# Reshaping a nanobody against the protease Prp

The starting design was a 115-residue nanobody modelled against Prp, a bacterial ribosomal processing cysteine protease. It lay across a stretch of the target that runs from a helix through a short loop into a strand.

Target sequence: MLKVRFREDGRGRLSSFSAEGHVEYAVETDDVVCAAASAILQAAWLGLQEHLQIAVEAERSPGTLRLRWGEDGRASREAQAVLGTARLAIETLARQYPQNIAVSTARD

Starting nanobody: QVQLVESGGGLVQAGGSLRLSCAASGFRLGIYELAWYRQAPGKEREWVAAIFVRRNTIKYADSVKGRFTISRDNAKNTVYLQMNSLKPEDTAVYYCYVQSDTSYWGQGTQVTVSA

All structures and binding outcomes here were computed, and none was measured. Residues are numbered sequentially along each chain, without an antibody numbering scheme.

The binder's CDR2 covered the helix end and loop, from target Q49 to A55, and its CDR1 residue E33 hydrogen-bonded to target Q49. CDR3 engaged that glutamine too, along with the target backbone at V56 and A58. From the framework, Y37, R45 and W105 gathered around target E57, while W47 rested on target A55 and D72. Each step made replacements in the baseline, the best binder up to that point.

## Step 1: F52I and T102N

In CDR2, F52 lay against target Q49, Q53, I54 and A55, while T102 in CDR3 only grazed target R60. With isoleucine and asparagine in their places, the design ranked far lower and was set aside. No reliable pose emerged. Losing the broad aromatic face may have hurt, but the two replacements could not be separated.

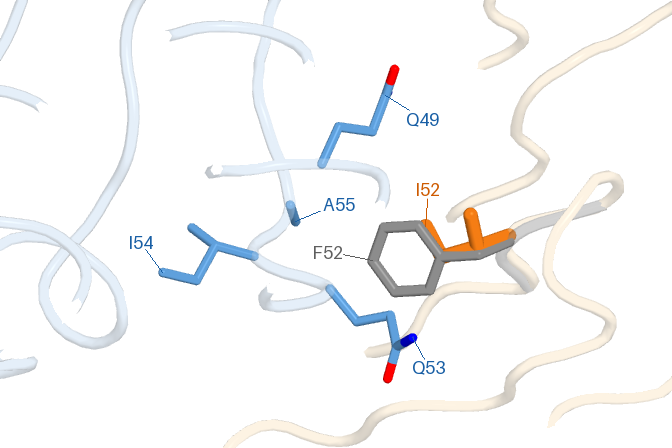
F52I laid onto the earlier pose, with the old side chain gray, the new one orange, and target Q49, Q53, I54 and A55 blue. The close-ups each come from a single predicted structure, whose polar contacts are dashed; only those that persist from model to model count as bonds in the text.

## Step 2: R28T

R28 in CDR1, which had no lasting contact with Prp, became threonine. The variant was predicted to bind better and became the baseline. The threonine did not engage the target either, so direct contacts did not explain the gain.

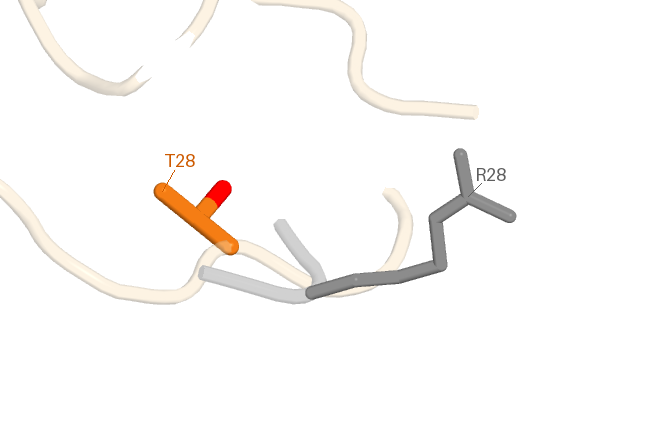
R28T, with the old binder laid onto the new pose and no target residue near enough to draw.

## Step 3: T102G

Glycine replaced the binder's T102, which made no consistent target contact in this baseline. The design underperformed in silico, and threonine stayed. The complex could not be placed with confidence; a looser CDR3 in this particular background was one possible cause.

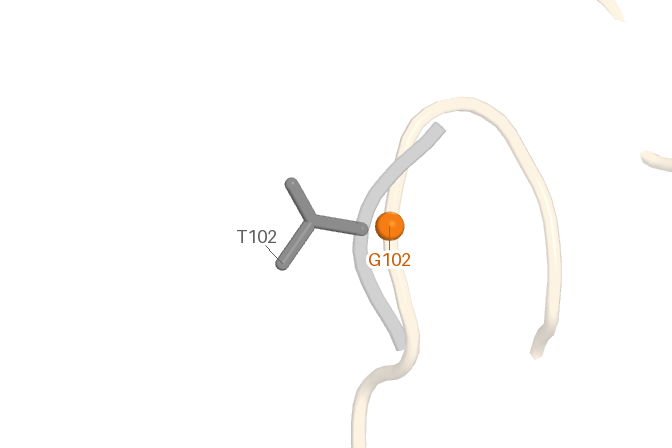
T102G, with no target residue close enough to show.

## Step 4: R54K

R54 in CDR2 leaned on E50 of the target helix and was exchanged for lysine. By the model, this variant was less likely to bind, so it was dropped. Lysine kept the positive charge but scarcely reached E50, suggesting that arginine's length and flat guanidinium group mattered beyond charge alone.

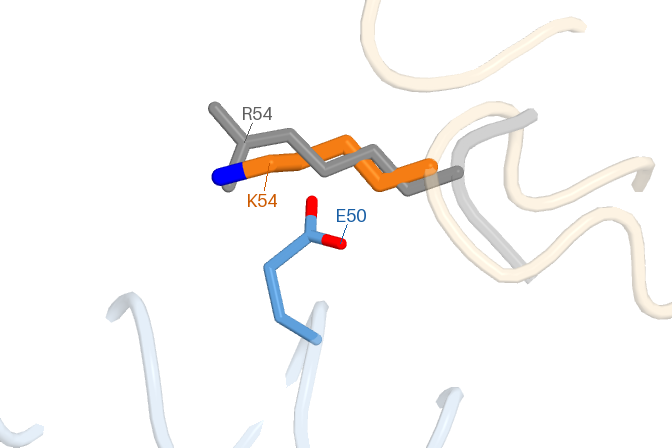
R54K beside target E50.

## Step 5: F52P and T57D

Both replacements fell in CDR2, where F52 covered target Q53, I54 and A55, and T57 brushed target Q53. Predicted binding was much weaker, and neither was kept. The model found no convincing pose. Proline removes the aromatic surface and constrains the backbone, while aspartate adds a charge beside the target loop; either could have contributed.

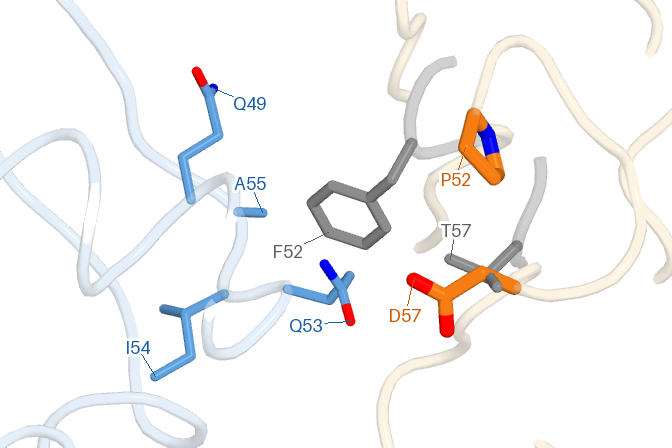
F52P and T57D laid onto the earlier pose, with target Q49, Q53, I54 and A55.

## Step 6: F52P and R54K

Proline again replaced the binder's F52 over the target loop, this time with lysine for R54, which rested on target E50. The pair ranked far below the baseline and was discarded. No dependable complex was obtained. Since R54K alone had cost less, the proline probably added damage of its own.

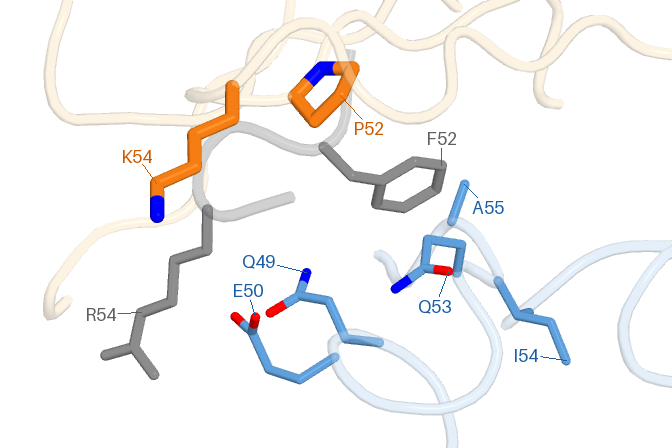
F52P and R54K overlaid on the earlier pose, with target Q49, E50, Q53, I54 and A55.

## Step 7: Y97N

Y97 in CDR3, hydrogen-bonded to the backbone of target V56 and A58, was shortened to asparagine. The ranking hardly moved, and tyrosine was retained. N97 had no stable hold on Prp, and the binder's Q99 gave up its bonds to target Q49 and V56. However, Q99 now bonded to the target backbone at A58, and the binder's T102 did so at A58 and R60. This rearrangement appeared to compensate.

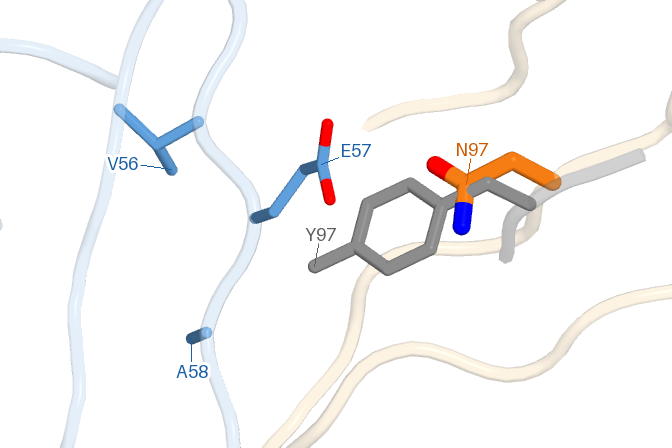
Y97N alongside target V56, E57 and A58.

## Step 8: R55I and D101P

R55 in CDR2, which hydrogen-bonded to the backbone of target E50, became isoleucine, and D101 in CDR3, at the fringe of target R60, became proline. The variant underperformed badly in silico and was abandoned. Its placement was uncertain. An isoleucine side chain cannot donate that hydrogen bond, and proline might have bent CDR3, but their shares were unresolved.

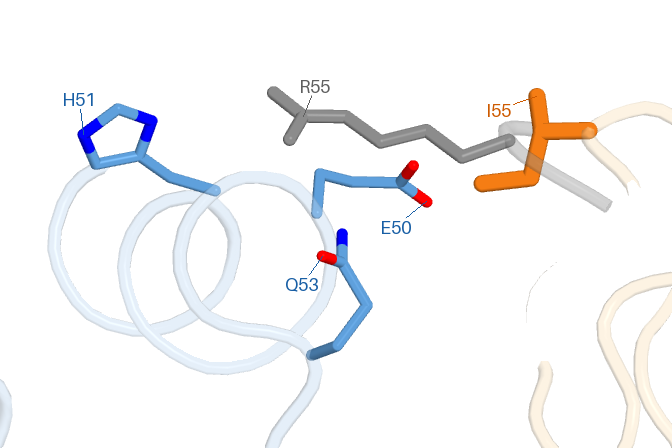
R55I superposed on the earlier pose, near target E50, H51 and Q53.

## Step 9: S103V

Valine replaced S103, a CDR3 residue hydrogen-bonded to the backbone of target A58. The model judged binding far less likely, so serine remained. There was no trustworthy pose to inspect. Plausibly, a branched side chain was too bulky where CDR3 approached the target strand.

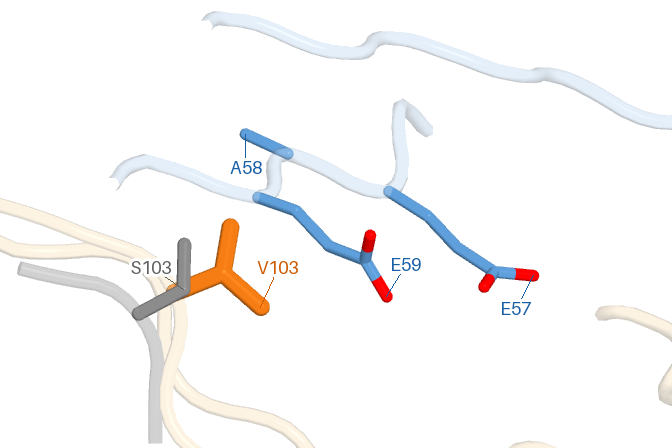
S103V laid onto the earlier pose, beside target E57, A58 and E59.

## Step 10: F52Y and S103G

The binder's F52, seated on target Q53, I54 and A55, gained a hydroxyl, while its S103 lost the side chain next to its hydrogen-bond partner, target A58. This combination was predicted to bind much worse and went no further. It yielded no well-defined complex. The added hydroxyl might have fitted poorly against the loop, although this step did not isolate it.

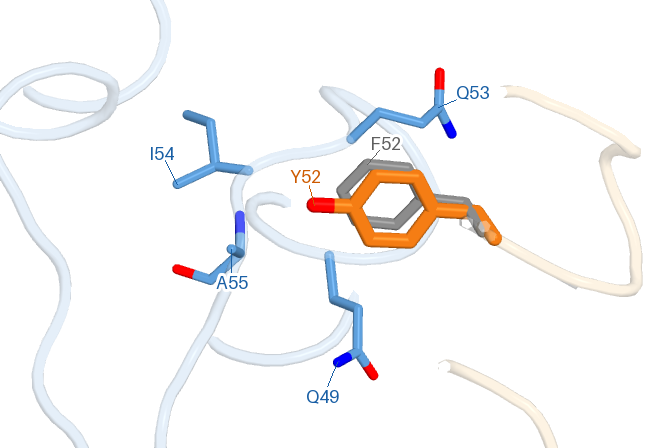
F52Y overlaid on the earlier pose, with target Q49, Q53, I54 and A55.

## Step 11: R54I

The binder's R54, lying against target E50, was changed to isoleucine. The design ranked far lower, leaving arginine in place. The model could not settle on a binding mode. A short, uncharged side chain would be a poor partner for glutamate, which may explain why isoleucine cost more than lysine had.

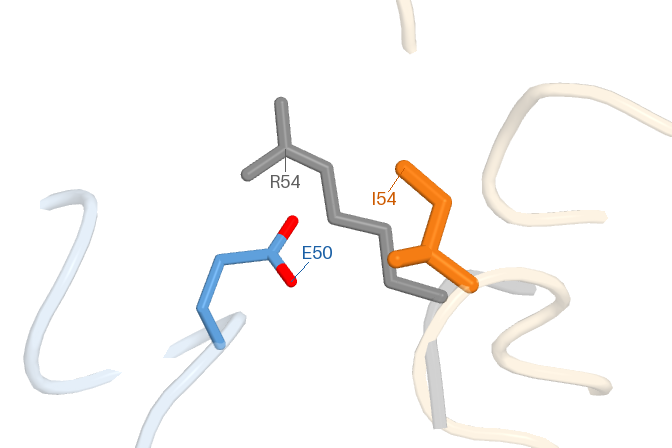
R54I superposed on the earlier pose, next to target E50.

## Step 12: E33L

Leucine replaced E33 in CDR1, which had touched target A55 and hydrogen-bonded to target Q49 and the V56 backbone. The variant was predicted to bind far more tightly and became the baseline. L33 nestled against Q49 and A55, and new hydrogen bonds joined binder T57 to target Q53 and binder T102 to the target backbone at R60. Burying a carboxylate against uncharged residues is costly, so leucine probably filled the space without that penalty.

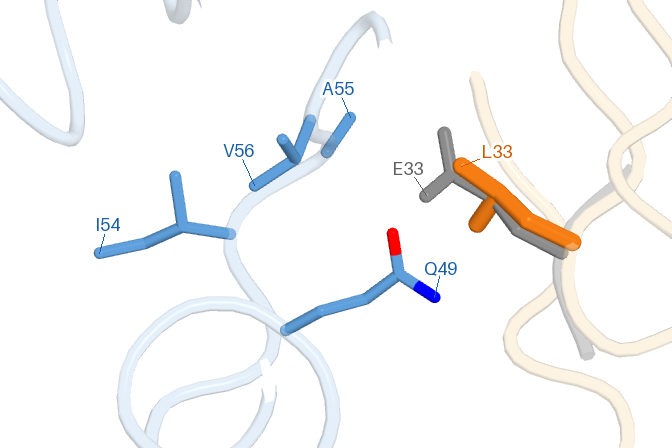
E33L among target Q49, I54, A55 and V56.

## Step 13: T102G

Glycine was tried again at the binder's T102, which now hydrogen-bonded to the backbone of target R60. This time predicted binding was essentially unchanged, and the baseline stood. G102 made no persistent contact, so that bond seemed dispensable. Perhaps the interface with L33 could absorb flexibility that the earlier one could not.

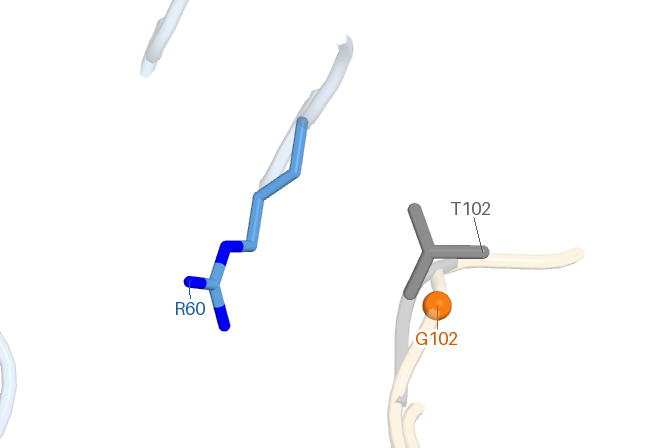
T102G near target R60.

## Step 14: D101G

D101 in CDR3, without a regular partner on Prp, was reduced to glycine. The variant ranked about level with the baseline and was not adopted. G101 only skimmed target R60, and the aspartate had apparently contributed little despite that nearby positive charge.

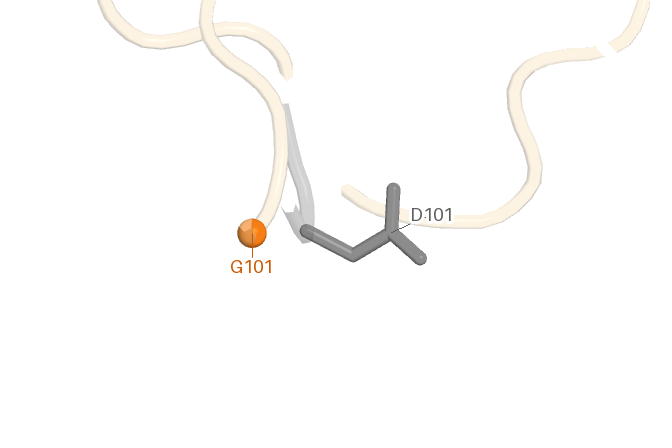
D101G, with no target residue within drawing range.

## Step 15: Y32T

Y32 in CDR1, in glancing contact with target Q49 and E50, became threonine. This design outperformed the baseline in silico and replaced it. T32 touched the same residues just as lightly, but the binder's R54 settled back onto target E50, while its K59 lost a bond to the target backbone at Q53. The benefit may have been indirect, with the smaller residue letting CDR2 sit better on the helix.

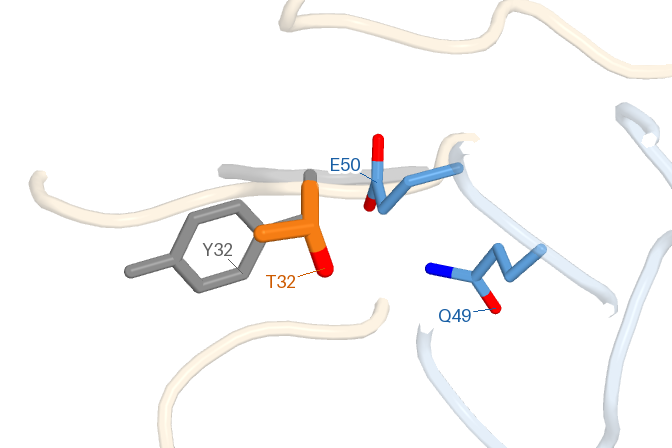
Y32T facing target Q49 and E50.

## Step 16: D101Y and S103G

Within CDR3, tyrosine replaced D101, which lightly touched target R60, and glycine replaced S103, which bonded to the backbone of target A58. Together they ranked higher and were carried forward. Y101 and its neighbour T102 both lay against R60, and G103 bonded to A58 main chain to main chain. Elsewhere, binder K59 regained its bond to target Q53, and binder R45 lost a backbone hydrogen bond to target R68. An aromatic ring suits arginine's flat face, and glycine permits close backbone pairing, so either or both may have helped.

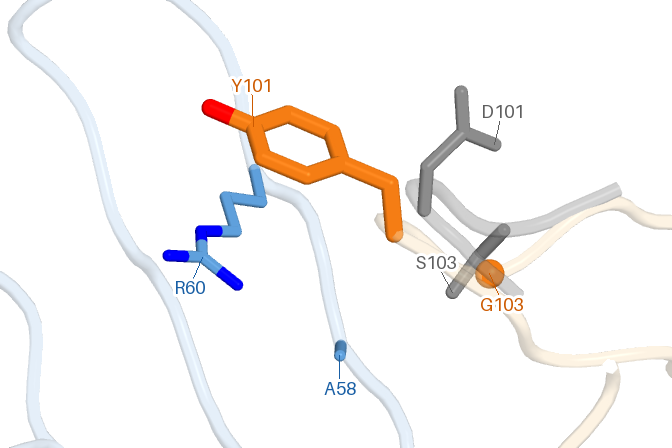
D101Y and S103G with target A58 and R60.

## Step 17: T32D

Aspartate replaced the binder's T32, at the margin of target Q49 and E50. By the model, binding was about as likely as before, and threonine stayed. D32 brought a negative charge close to E50, but this peripheral site was perhaps solvated enough to soften the repulsion.

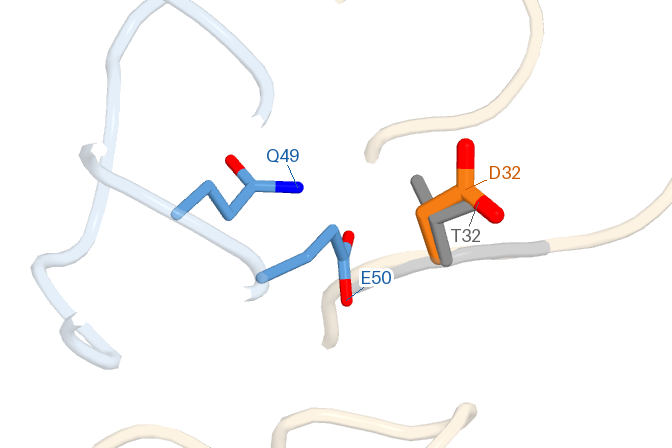
T32D beside target Q49 and E50.

## Step 18: Y97E

The binder's Y97, which rested on target E57 and bonded to the target backbone at V56 and A58, became glutamate. Predicted binding was far worse, and the replacement was rejected. No credible pose was found. Because neutral asparagine had been tolerated in an earlier baseline, a negative charge near E57 was a likelier cause than loss of the ring alone.

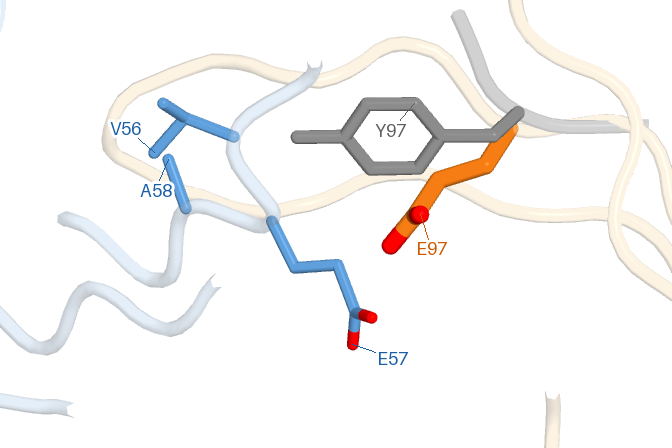
Y97E laid onto the earlier pose, with target V56, E57 and A58.

## The final design: R28T, Y32T, E33L, D101Y and S103G

The best design was the one from step 16. It ranked far higher than the start, and its interface was predicted with confidence.

Final nanobody: QVQLVESGGGLVQAGGSLRLSCAASGFTLGITLLAWYRQAPGKEREWVAAIFVRRNTIKYADSVKGRFTISRDNAKNTVYLQMNSLKPEDTAVYYCYVQSYTGYWGQGTQVTVSA

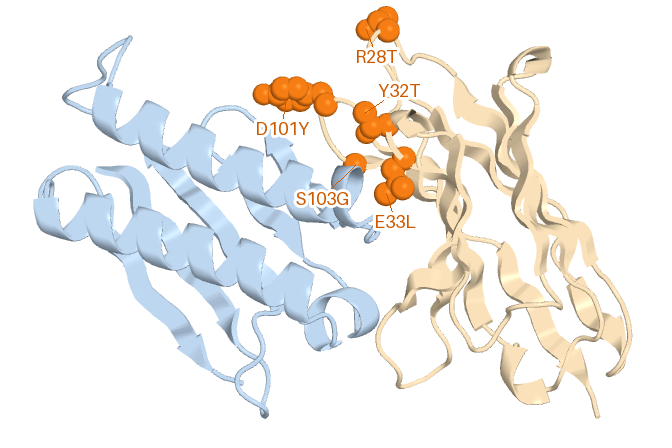
The final complex, with Prp pale blue, the nanobody pale orange, and side chains that differ from the start as orange spheres.

## What Prp wants from a binder

The predictions favored a nonpolar centre over target Q49 and A55, supplied by the binder's L33 and F52. Leucine in place of glutamate gave the only large gain. Every variant lacking F52 ranked far lower, although each also carried another replacement.

At the helix end, arginine was preferred to lysine or isoleucine at binder position 54, opposite target E50. The binder's R55, T57 and K59 added hydrogen bonds between target E50 and Q53. In the framework, Y37, R45 and W105 surrounded target E57, W47 covered target A55 and D72, and E44 paired with target R68, though none of these framework positions was varied.

Along the target strand, the model favored a CDR3 that bonded to the backbone, with a small residue at 103 and a neutral, hydrogen-bonding one at 97. Tyrosine at 101, against target R60, was favored in company with G103. Threonine was the safer choice at 102, and also improved on the original residues at 28 and 32 for less evident reasons.

The predictions argued against acidic side chains at binder positions 33 and 97, valine at 103, and shortening R54. They also favored judging a hydrogen bond by its surroundings, since the largest improvement came from trading a charged, hydrogen-bonded side chain for simple hydrophobic packing.